User: The target is Cas5/CasD, a type I-E CRISPR-associated protein from Streptomycetaceae, possibly just one domain of it.

Target sequence: MHTVLLRLSAPMQSWGTTSQWEERATTVRPTKSGVIGIVANALGYQLDDDLSALATLQFAVRADRPGRTAVDHQTAGGGHPAPATRIPSAYGAPRNLEPDPAGTLQANETATGRTTVLIIKQYVADAAFLAGLSTPDKDLAEEIAAALTRPARPLYLGRRSCPPAHPIYHSTTHLPPETWPEQIALLAEASDPHPQVWTETPPGPGTIASPEQVPTTFQERDHRLLHLELRRVRPATPQPPGGAA

The starting design is a 70-residue minibinder: HFGLIEHWEKIVNYFKQMIKESKDPKEKKLLKEEFEEEKEDIKFVYEYVKDKFSEEEKERAKELFEKMDN

Predicted complex (target, then binder):
């Protein structure tokens, strides 16, 4: 097993699991689609490239610093179609791997005949996550690690406005998603010594179904639900030179 | 913080270049609409985090905002 670990740490991040009319999902965290989007951008994928091979990676994420929710209420104008038909961005990490802005409360035409859309954009402030993508394919894991180190395009955390504060590539480990969340030391910026972990798993007792859909291209999603196991772990603290813990 | 402005500058430069080089009027219109949304997102994040910026960084951000608006 090979796991590529991504350090998702920034002043602001934007990850959406909120679907159309049920805005304000329980916890803002990196989504599998969002992390796959980072990898696809690092690899230089085009809008219509097939992402299904990346979608087979097993996802896990650990919230070393859970942060705080921040919300932006915006008007999206300029002739955009209704949110269900919105054209994703082609440059940088594409918005089509982000949640549909289904939090749109109202669409209005402007005096110019353009459709104006009210959008609620959810952010998490002051957060840090360690995300993992796991595969038995060593060559794929090495390709992803190399791409995250020297990305083809600028990388960002959900929205282009949210660049990372640190290099996104953390490390590659042989540890599986059941094991690496406990064994990999906390991030230096961690605020939770007992962090929450979400691990992709087959459906079962005590699992949750996430509404996040797995992408097949930047513009298309597989309609299968993502199933996650929730747990807390107690990783080792990092060993900083100043003895902080 | 220190890389935020530099990252935003790179994104703005990509959009301006892609809009300039696009030969398809439909594609160009879509790029312009996307760029307007990106500008609003960048401004929101800046307003949220600007207290951590030095005066020099704030001035560089203002120059970027002027460049975004042409």
């Amino acid at each position: 097993m090979h796991t590529v670990l991504l350090r998702l740490s920034a002043p602001m991040q934007s990850w959406g699991t909120t679907s159309q009319w049920e805005e304000r999902a329980t916890t803002v965290r990196p989504t599998k689609s969002g992390v796959i989007g980072i990898v696809a951008n690092a690899l230089g994928y085009q809008l219509d490239d097939d992402l299904s091979a990346l979608a087979t990676l097993q996802f896990a994420v650990r919230a070393d610093r859970p942060g705080r929710t921040a919300v932006d209420h915006q008007t999206a104008g300029g002739g955009h179609p209704a949110p269900a038909t919105r054209i994703p961005s082609a440059y940088g990490a594409p918005r089509n791997l982000e949640p549909d802005p289904a939090g749109t409360l109202q669409a209005n035409e402007t005096a110019t005949g353009r459709t104006t859309v009210l959008i609620i954009k959810q952010y998490v402030a002051d957060a840090a996550f360690l995300a993992g993508l796991s595969t038995p394919d060593k060559d794929l894991a090495e390709e992803i690690a190399a791409a995250l180190t020297r990305p083809a395009r600028p990388l960002y955390l959900g929205r282009r406005s949210c660049p990372p504060a640190h290099p996104i590539y953390h490390s590659t480990t042989h540890l599986p998603p059941e094991t690496w969340p406990e064994q990999i030391a906390l991030l230096a910026e961690a605020s939770d010594p007992h962090p929450q972990v979400w691990t992709e798993t087959p459906p079962g007792p005590g699992t949750i179904a996430s509404p996040e859909q797995v992408p097949t291209t930047f513009q298309e999603r597989d309609h299968r639900l993502l199933h996650l196991e929730l747990r807390r772990v107690r990783p080792a603290t990092p060993q900083p030179p100043g003895g902080a813990a | 913080h220190f890389g935020l402005i530099e990252h935003w500058e790179k994104i703005v430069n990509y959009f301006k270049q892609m809009i300039k080089e696009s030969k398809d009027p439909k594609e160009k219109k879509l790029l312009k609409e996307e760029f307007e949304e990106e500008k609003e997102d960048i401004k929101f994040v800046y307003e949220y985090v600007k207290d951590k910026f030095s005066e020099e960084e704030k001035e560089r951000a203002k120059e970027l905002f002027e460049k975004m608006d042409n």

What is the site like?

Reply: The target offers strand residues, including A70, V71, D72, Q74, K121 and Y123, beside loops carrying P11, M12 and the stretch from R159 to A165. The binder lays its first two helices against this mix of nonpolar and charged groups. All structures and binding outcomes here are computed, not measured.

User: Each candidate edits the template, the best design so far. Give me a call on K to P at position 10, F to L at 15, E to M at 33 and V to S at 45: keep, cut, or indifferent?

Reply: Cut; predicted binding worsens. In helix 2, the binder's V45 rests on target M12, which serine only grazes, and M33 gives up the glutamate's contact with target G79 and H80. In helix 1, binder H7 loses its hydrogen bond to the backbone of target R160, perhaps because P10 distorts the helix. No single edit can be blamed.

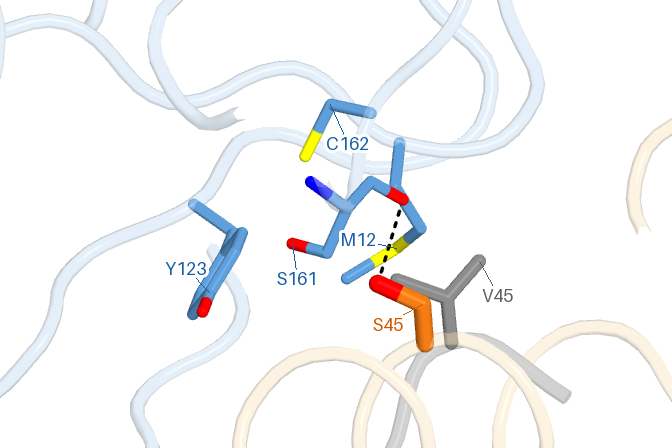
V to S at position 45 near target M12, Y123, S161 and C162, with the old side chain gray, the new one orange and target residues blue. Only one of the repeated predictions is pictured each time, with dashes for its possible hydrogen bonds; a bond that most other predictions lack is treated as absent in the text.

User: Will the target be bound less tightly after L to E at position 4, Y to R at 14, E to R at 38 and F to M at 44?

Reply: Yes, far less tightly by prediction, and the binder cannot be placed reliably. In the template, L4 lies against target P163, F44 covers a largely nonpolar patch, and E38 forms salt bridges with target R95 and R160. Reversing the charge beside those arginines is one plausible cause.

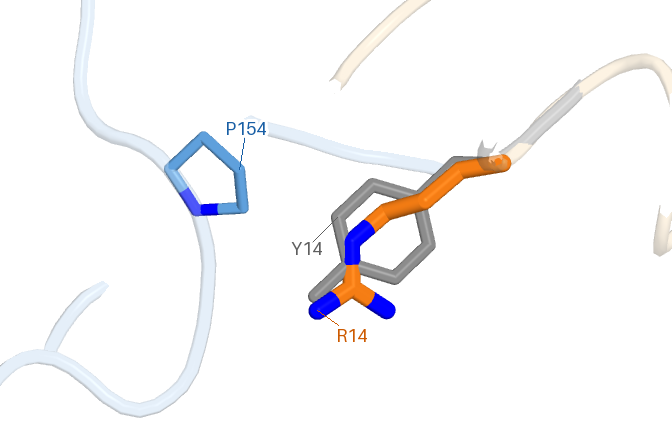
Y to R at position 14 near target P154, with the candidate overlaid on the template's pose.

User: Can F to S at position 44 be regarded as beneficial for engagement of the target?

Reply: No, it is predicted to be detrimental. The binder's phenylalanine spans target M12, V71, D72 and Y123, whereas serine offers only a hydrogen bond to D72. That bond apparently cannot replace the surface the ring buries.

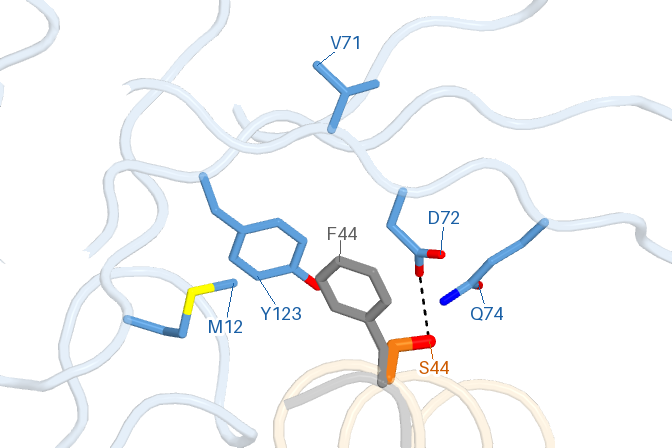
F to S at position 44, with target M12, V71, D72, Q74 and Y123.

User: Is the binder worse than the template after E to K at position 34 and F to R at 44?

Reply: Yes, it is predicted to bind far worse, with no trustworthy placement. Binder E34 pairs with target R95 and R160, which would probably repel lysine, and arginine brings a charge to the patch that F44 covers. Either edit could be responsible.

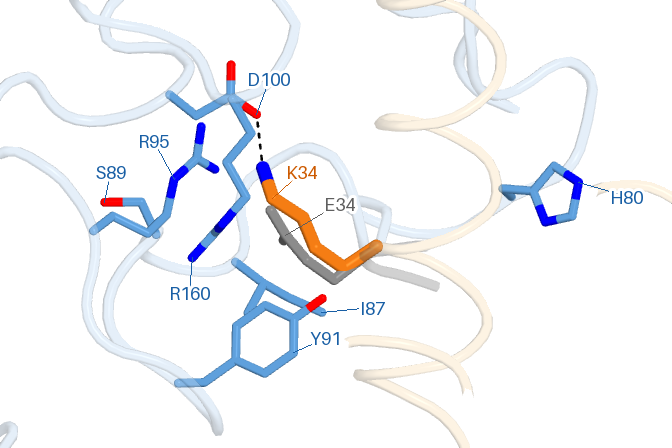
E to K at position 34, with target residues including Y91, R95, D100 and R160.

User: If we change F to W at position 44, do we lose affinity?

Reply: No, predicted affinity is about the same, so the template stays. Tryptophan covers the same target residues and adds a hydrogen bond to D72, though binder H7 loses its bond to target R160 and binder E34 its salt bridge to R95. A large aromatic ring seems to be what this patch needs.

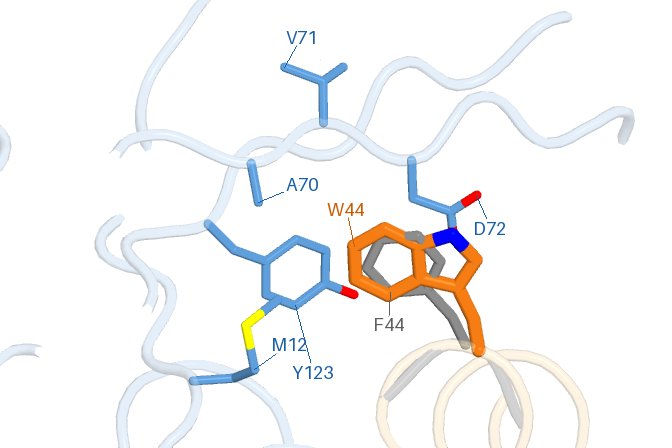
F to W at position 44, with target M12, A70, V71, D72 and Y123.

User: What is the call on V to I at position 45 with F to L at 53: keep, cut, or indifferent?

Reply: Indifferent; modelled binding is roughly flat, and neither edit is adopted. Isoleucine reaches beyond target M12 to Y123 and S161, but binder D41 loses a hydrogen bond to target Q74, which may offset that. Position 53, in a binder loop, has no lasting contact either way.

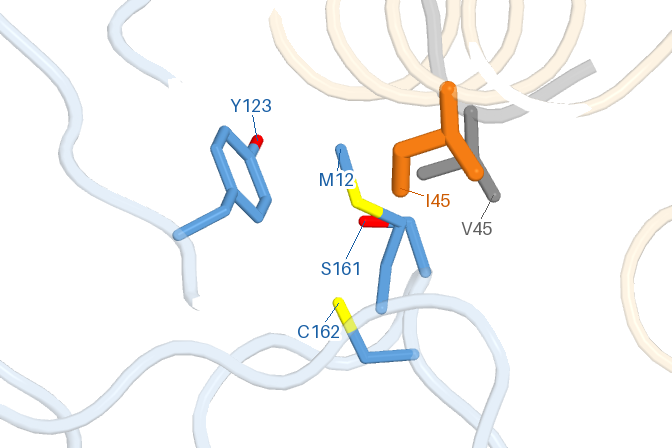
V to I at position 45, with target M12, Y123, S161 and C162.

User: Will the target be held less tightly after I to L at position 11?

Reply: No, more tightly in the prediction, and this becomes the template. In helix 1, isoleucine leans on target R160, while leucine touches Y91 too. Elsewhere, binder F2 meets target H166, binder Y14 meets A90, and binder K52 forms a salt bridge with D126. Leucine branches farther from the backbone, which may let the helix settle better against these loops.

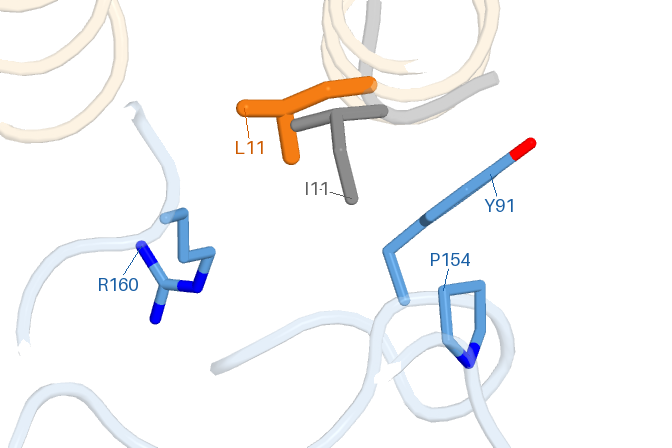
I to L at position 11, with target Y91, P154 and R160.

User: Is F to N at position 15 with F to P at 44 beneficial for engaging the target?

Reply: No, it is predicted to be highly detrimental, and the binder shifts. Its F15 lies against target P88, whereas asparagine merely brushes R160. P44 keeps only D72 of the ring's target partners, and binder L11 loses target Y91. Proline may also kink helix 2, though the two edits cannot be separated.

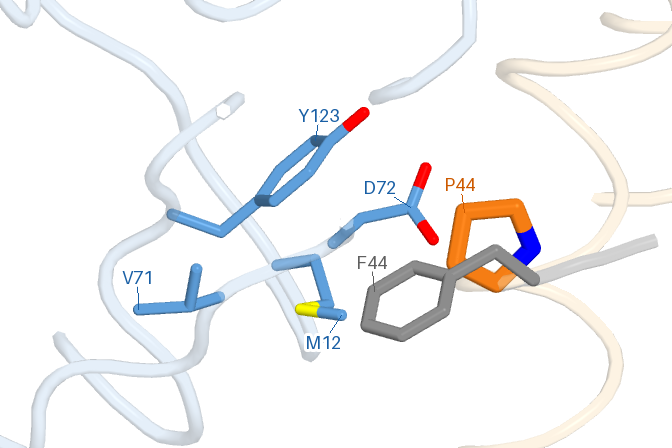
F to P at position 44, with target M12, V71, D72 and Y123.

User: Is the binder worse than the template after E to R at position 40 and E to D at 47?

Reply: No, it is predicted to bind better, and both edits carry forward. Binder E40 hardly reaches target Q74, but the longer arginine lies along it and hydrogen-bonds to it. Position 47 makes no stable contact, so R40 is the likelier contributor, although it is not tested alone. The gain comes despite losing the contacts with target H166 and D126.

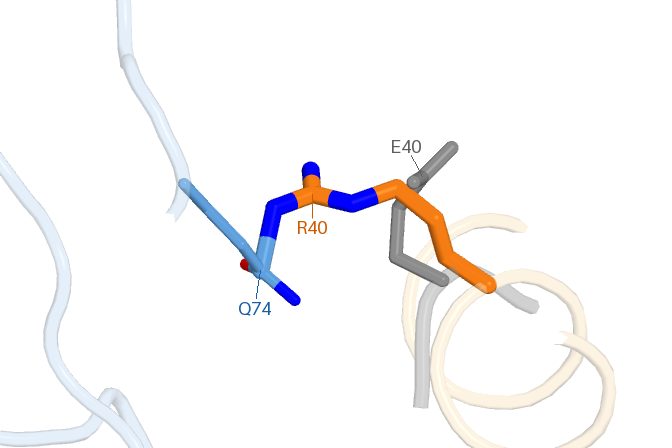
E to R at position 40, with target Q74.

User: If we make F to E at position 2, M to K at 18, E to Y at 38 and D to Y at 41, do we lose affinity?

Reply: Yes, predicted affinity falls steeply, and no dependable binding mode emerges. Binder F2 and M18 have little contact in this template, but E38 pairs with target R160 and D41 with K121. Tyrosines remove both charges and may crowd the interface, making them the likelier culprits.

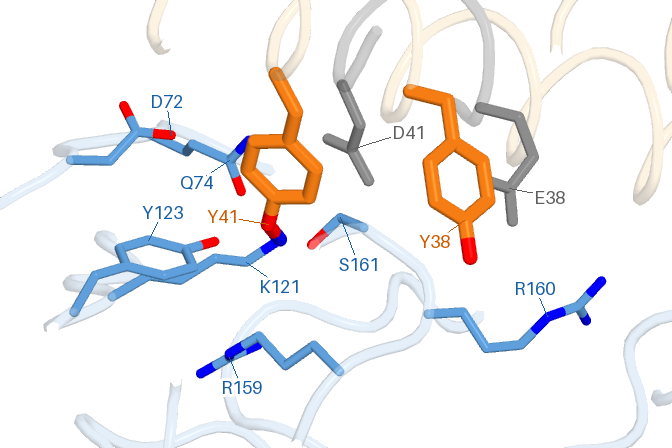
D to Y at position 41 and E to Y at 38, with target residues including D72, K121, R159 and R160.

User: Keep, cut, or indifferent on F to L at position 44?

Reply: Cut; computed binding worsens. Leucine still touches target D72 and Y123 but loses M12 and V71, and binder Y14 loses a hydrogen bond to the backbone of target A90. Being nonpolar seems insufficient here without a ring's breadth.

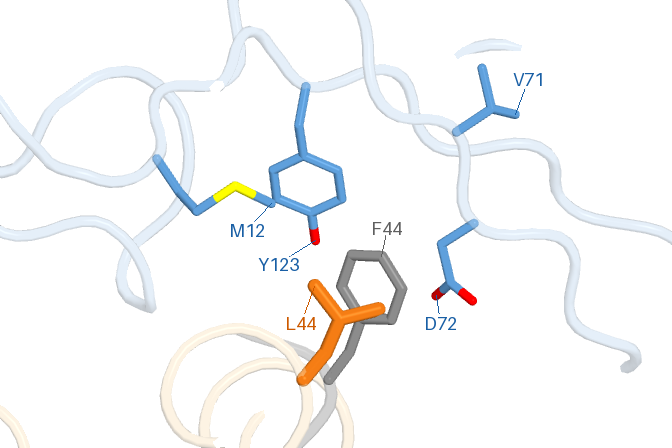
F to L at position 44, with target M12, V71, D72 and Y123.

User: Will the target be bound less tightly after E to D at position 38, V to I at 45, V to L at 49 and F to L at 53?

Reply: No, it is modelled as more tightly bound, and all these edits enter the template. Binder D38 preserves the salt bridge to target R160, I45 again extends to Y123 and S161, and L49 reaches M12 as well as the valine's partner, P11. Fuller nonpolar packing around M12 may outweigh the contacts lost by binder L4 and Y14. The edits at 45 and 53 bring no clear gain on the earlier template, which points toward 49, 38 or the combination.

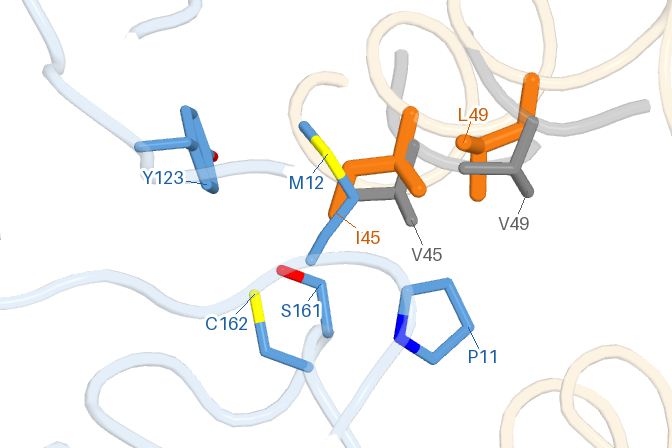
V to I at position 45 and V to L at 49, with target P11, M12, Y123, S161 and C162.

User: Can D to E at position 41 be considered beneficial?

Reply: No, it is predicted to be inconsequential, and D41 stays. The binder's aspartate pairs with target K121 but sits near the like-charged D72. Glutamate keeps K121, adds salt bridges to R95 and R159, and hydrogen-bonds to S161. Binder E37 loses R159, however, so the acids may partly be trading partners.

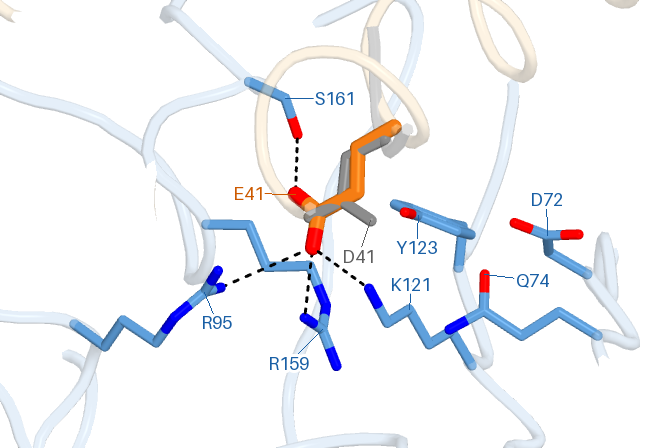
D to E at position 41, with target residues including D72, R95, K121, R159 and S161.

User: Is the binder worse than the template after F to W at position 2, F to Y at 15, E to N at 34 and Y to L at 48?

Reply: Yes, it is expected to bind worse. Binder N34 gives up the salt bridge to target R160, and L48 keeps M12 but loses A70 and A125. Binder W2 loses target P164, and Y15 swaps packing against R160 for a hydrogen bond. The lost charge and smaller footprint could both contribute.

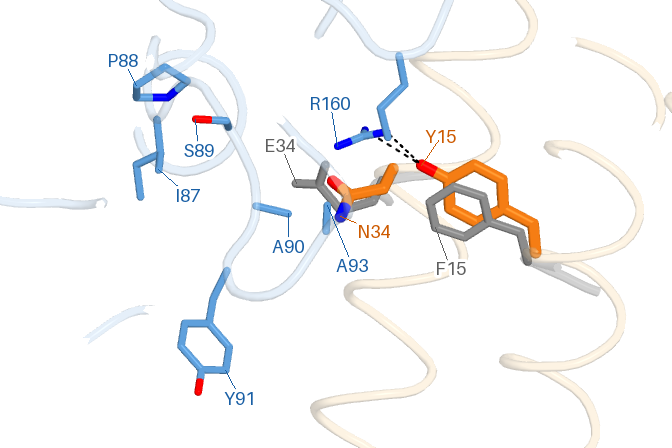
E to N at position 34 and F to Y at 15, with target residues including P88, Y91, A93 and R160.

User: With L to F at position 11 and D to S at 38, do we lose affinity?

Reply: Yes, predicted affinity falls. Binder F11 lies against target R160 as leucine does, but S38 loses both the packing and the salt bridge there, and binder E37 loses target R159. The missing acid is the more evident explanation, though it is not isolated.

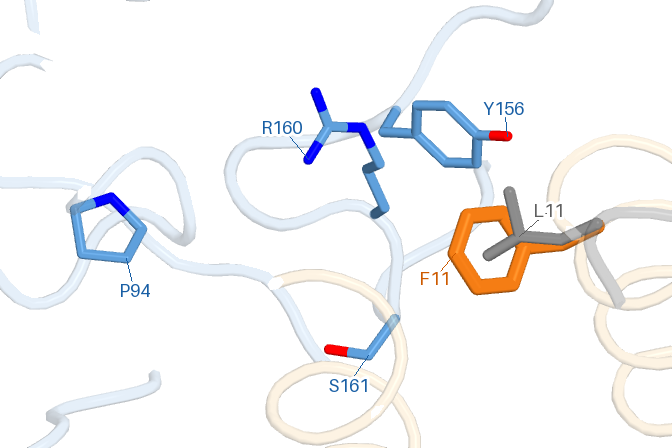
L to F at position 11, with target P94, Y156, R160 and S161.

User: Give me a call on F to Y at position 2 with L to V at 30: keep, cut, or indifferent?

Reply: Indifferent; predicted binding is about flat, so the template stands. On the binder's opening loop, Y2 keeps target P164 but loses A165. In helix 2, V30 touches target I87, where leucine has no regular partner. These small changes may cancel or simply matter little.

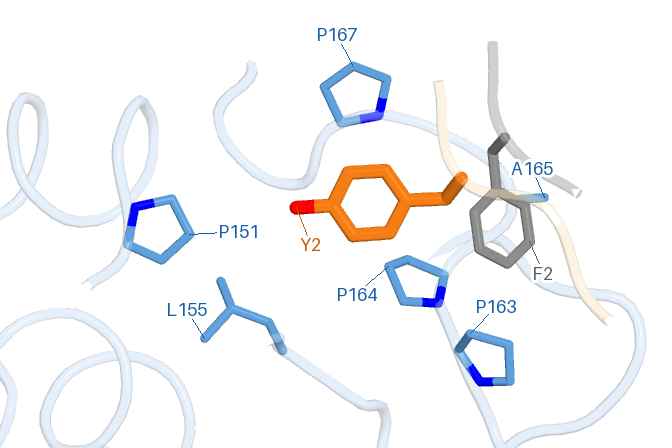
F to Y at position 2, with target residues including P163, P164 and A165.

User: Which design is best overall?

Reply: The one carrying L11, D38, R40, I45, D47, L49 and L53. It is predicted to bind far better than the start, with a confidently modelled interface.

Final sequence: HFGLIEHWEKLVNYFKQMIKESKDPKEKKLLKEEFEEDKRDIKFIYDYLKDKLSEEEKERAKELFEKMDN

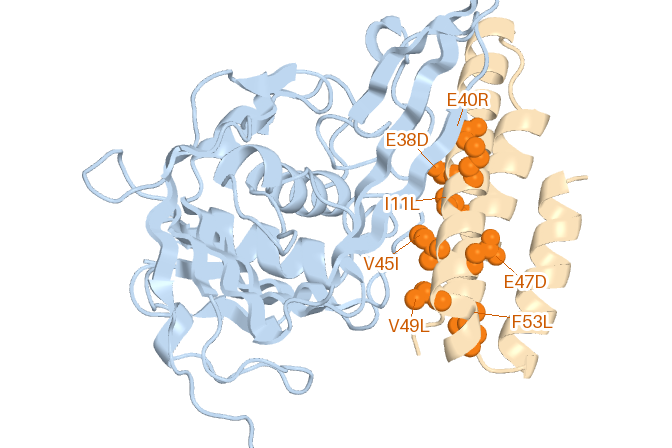
The final complex, with the target pale blue, the binder pale orange and side chains that differ from the start as orange spheres.

User: What does this target want from a binder?

Reply: The predictions favor a nonpolar face on helix 2: a large aromatic at 44, F or W, over target V71, D72 and Y123, with I45, Y48 and L49 around target M12. Beside it they favor acids at 34 and 38 for target R160, and at 37 and 41 for K121 and R159, with either D or E serving at 38 and 41. Arginine at 40 appears to suit target Q74.

On helix 1 they favor leucine at 11 against target R160, while L4, H7 and W8 hold the target loop from R160 to P163 in the final model.

They disfavor smaller side chains at 44. On the weaker evidence of combined edits, they also disfavor neutralizing or reversing the acids, shrinking 45 or 48, and putting proline into either helix.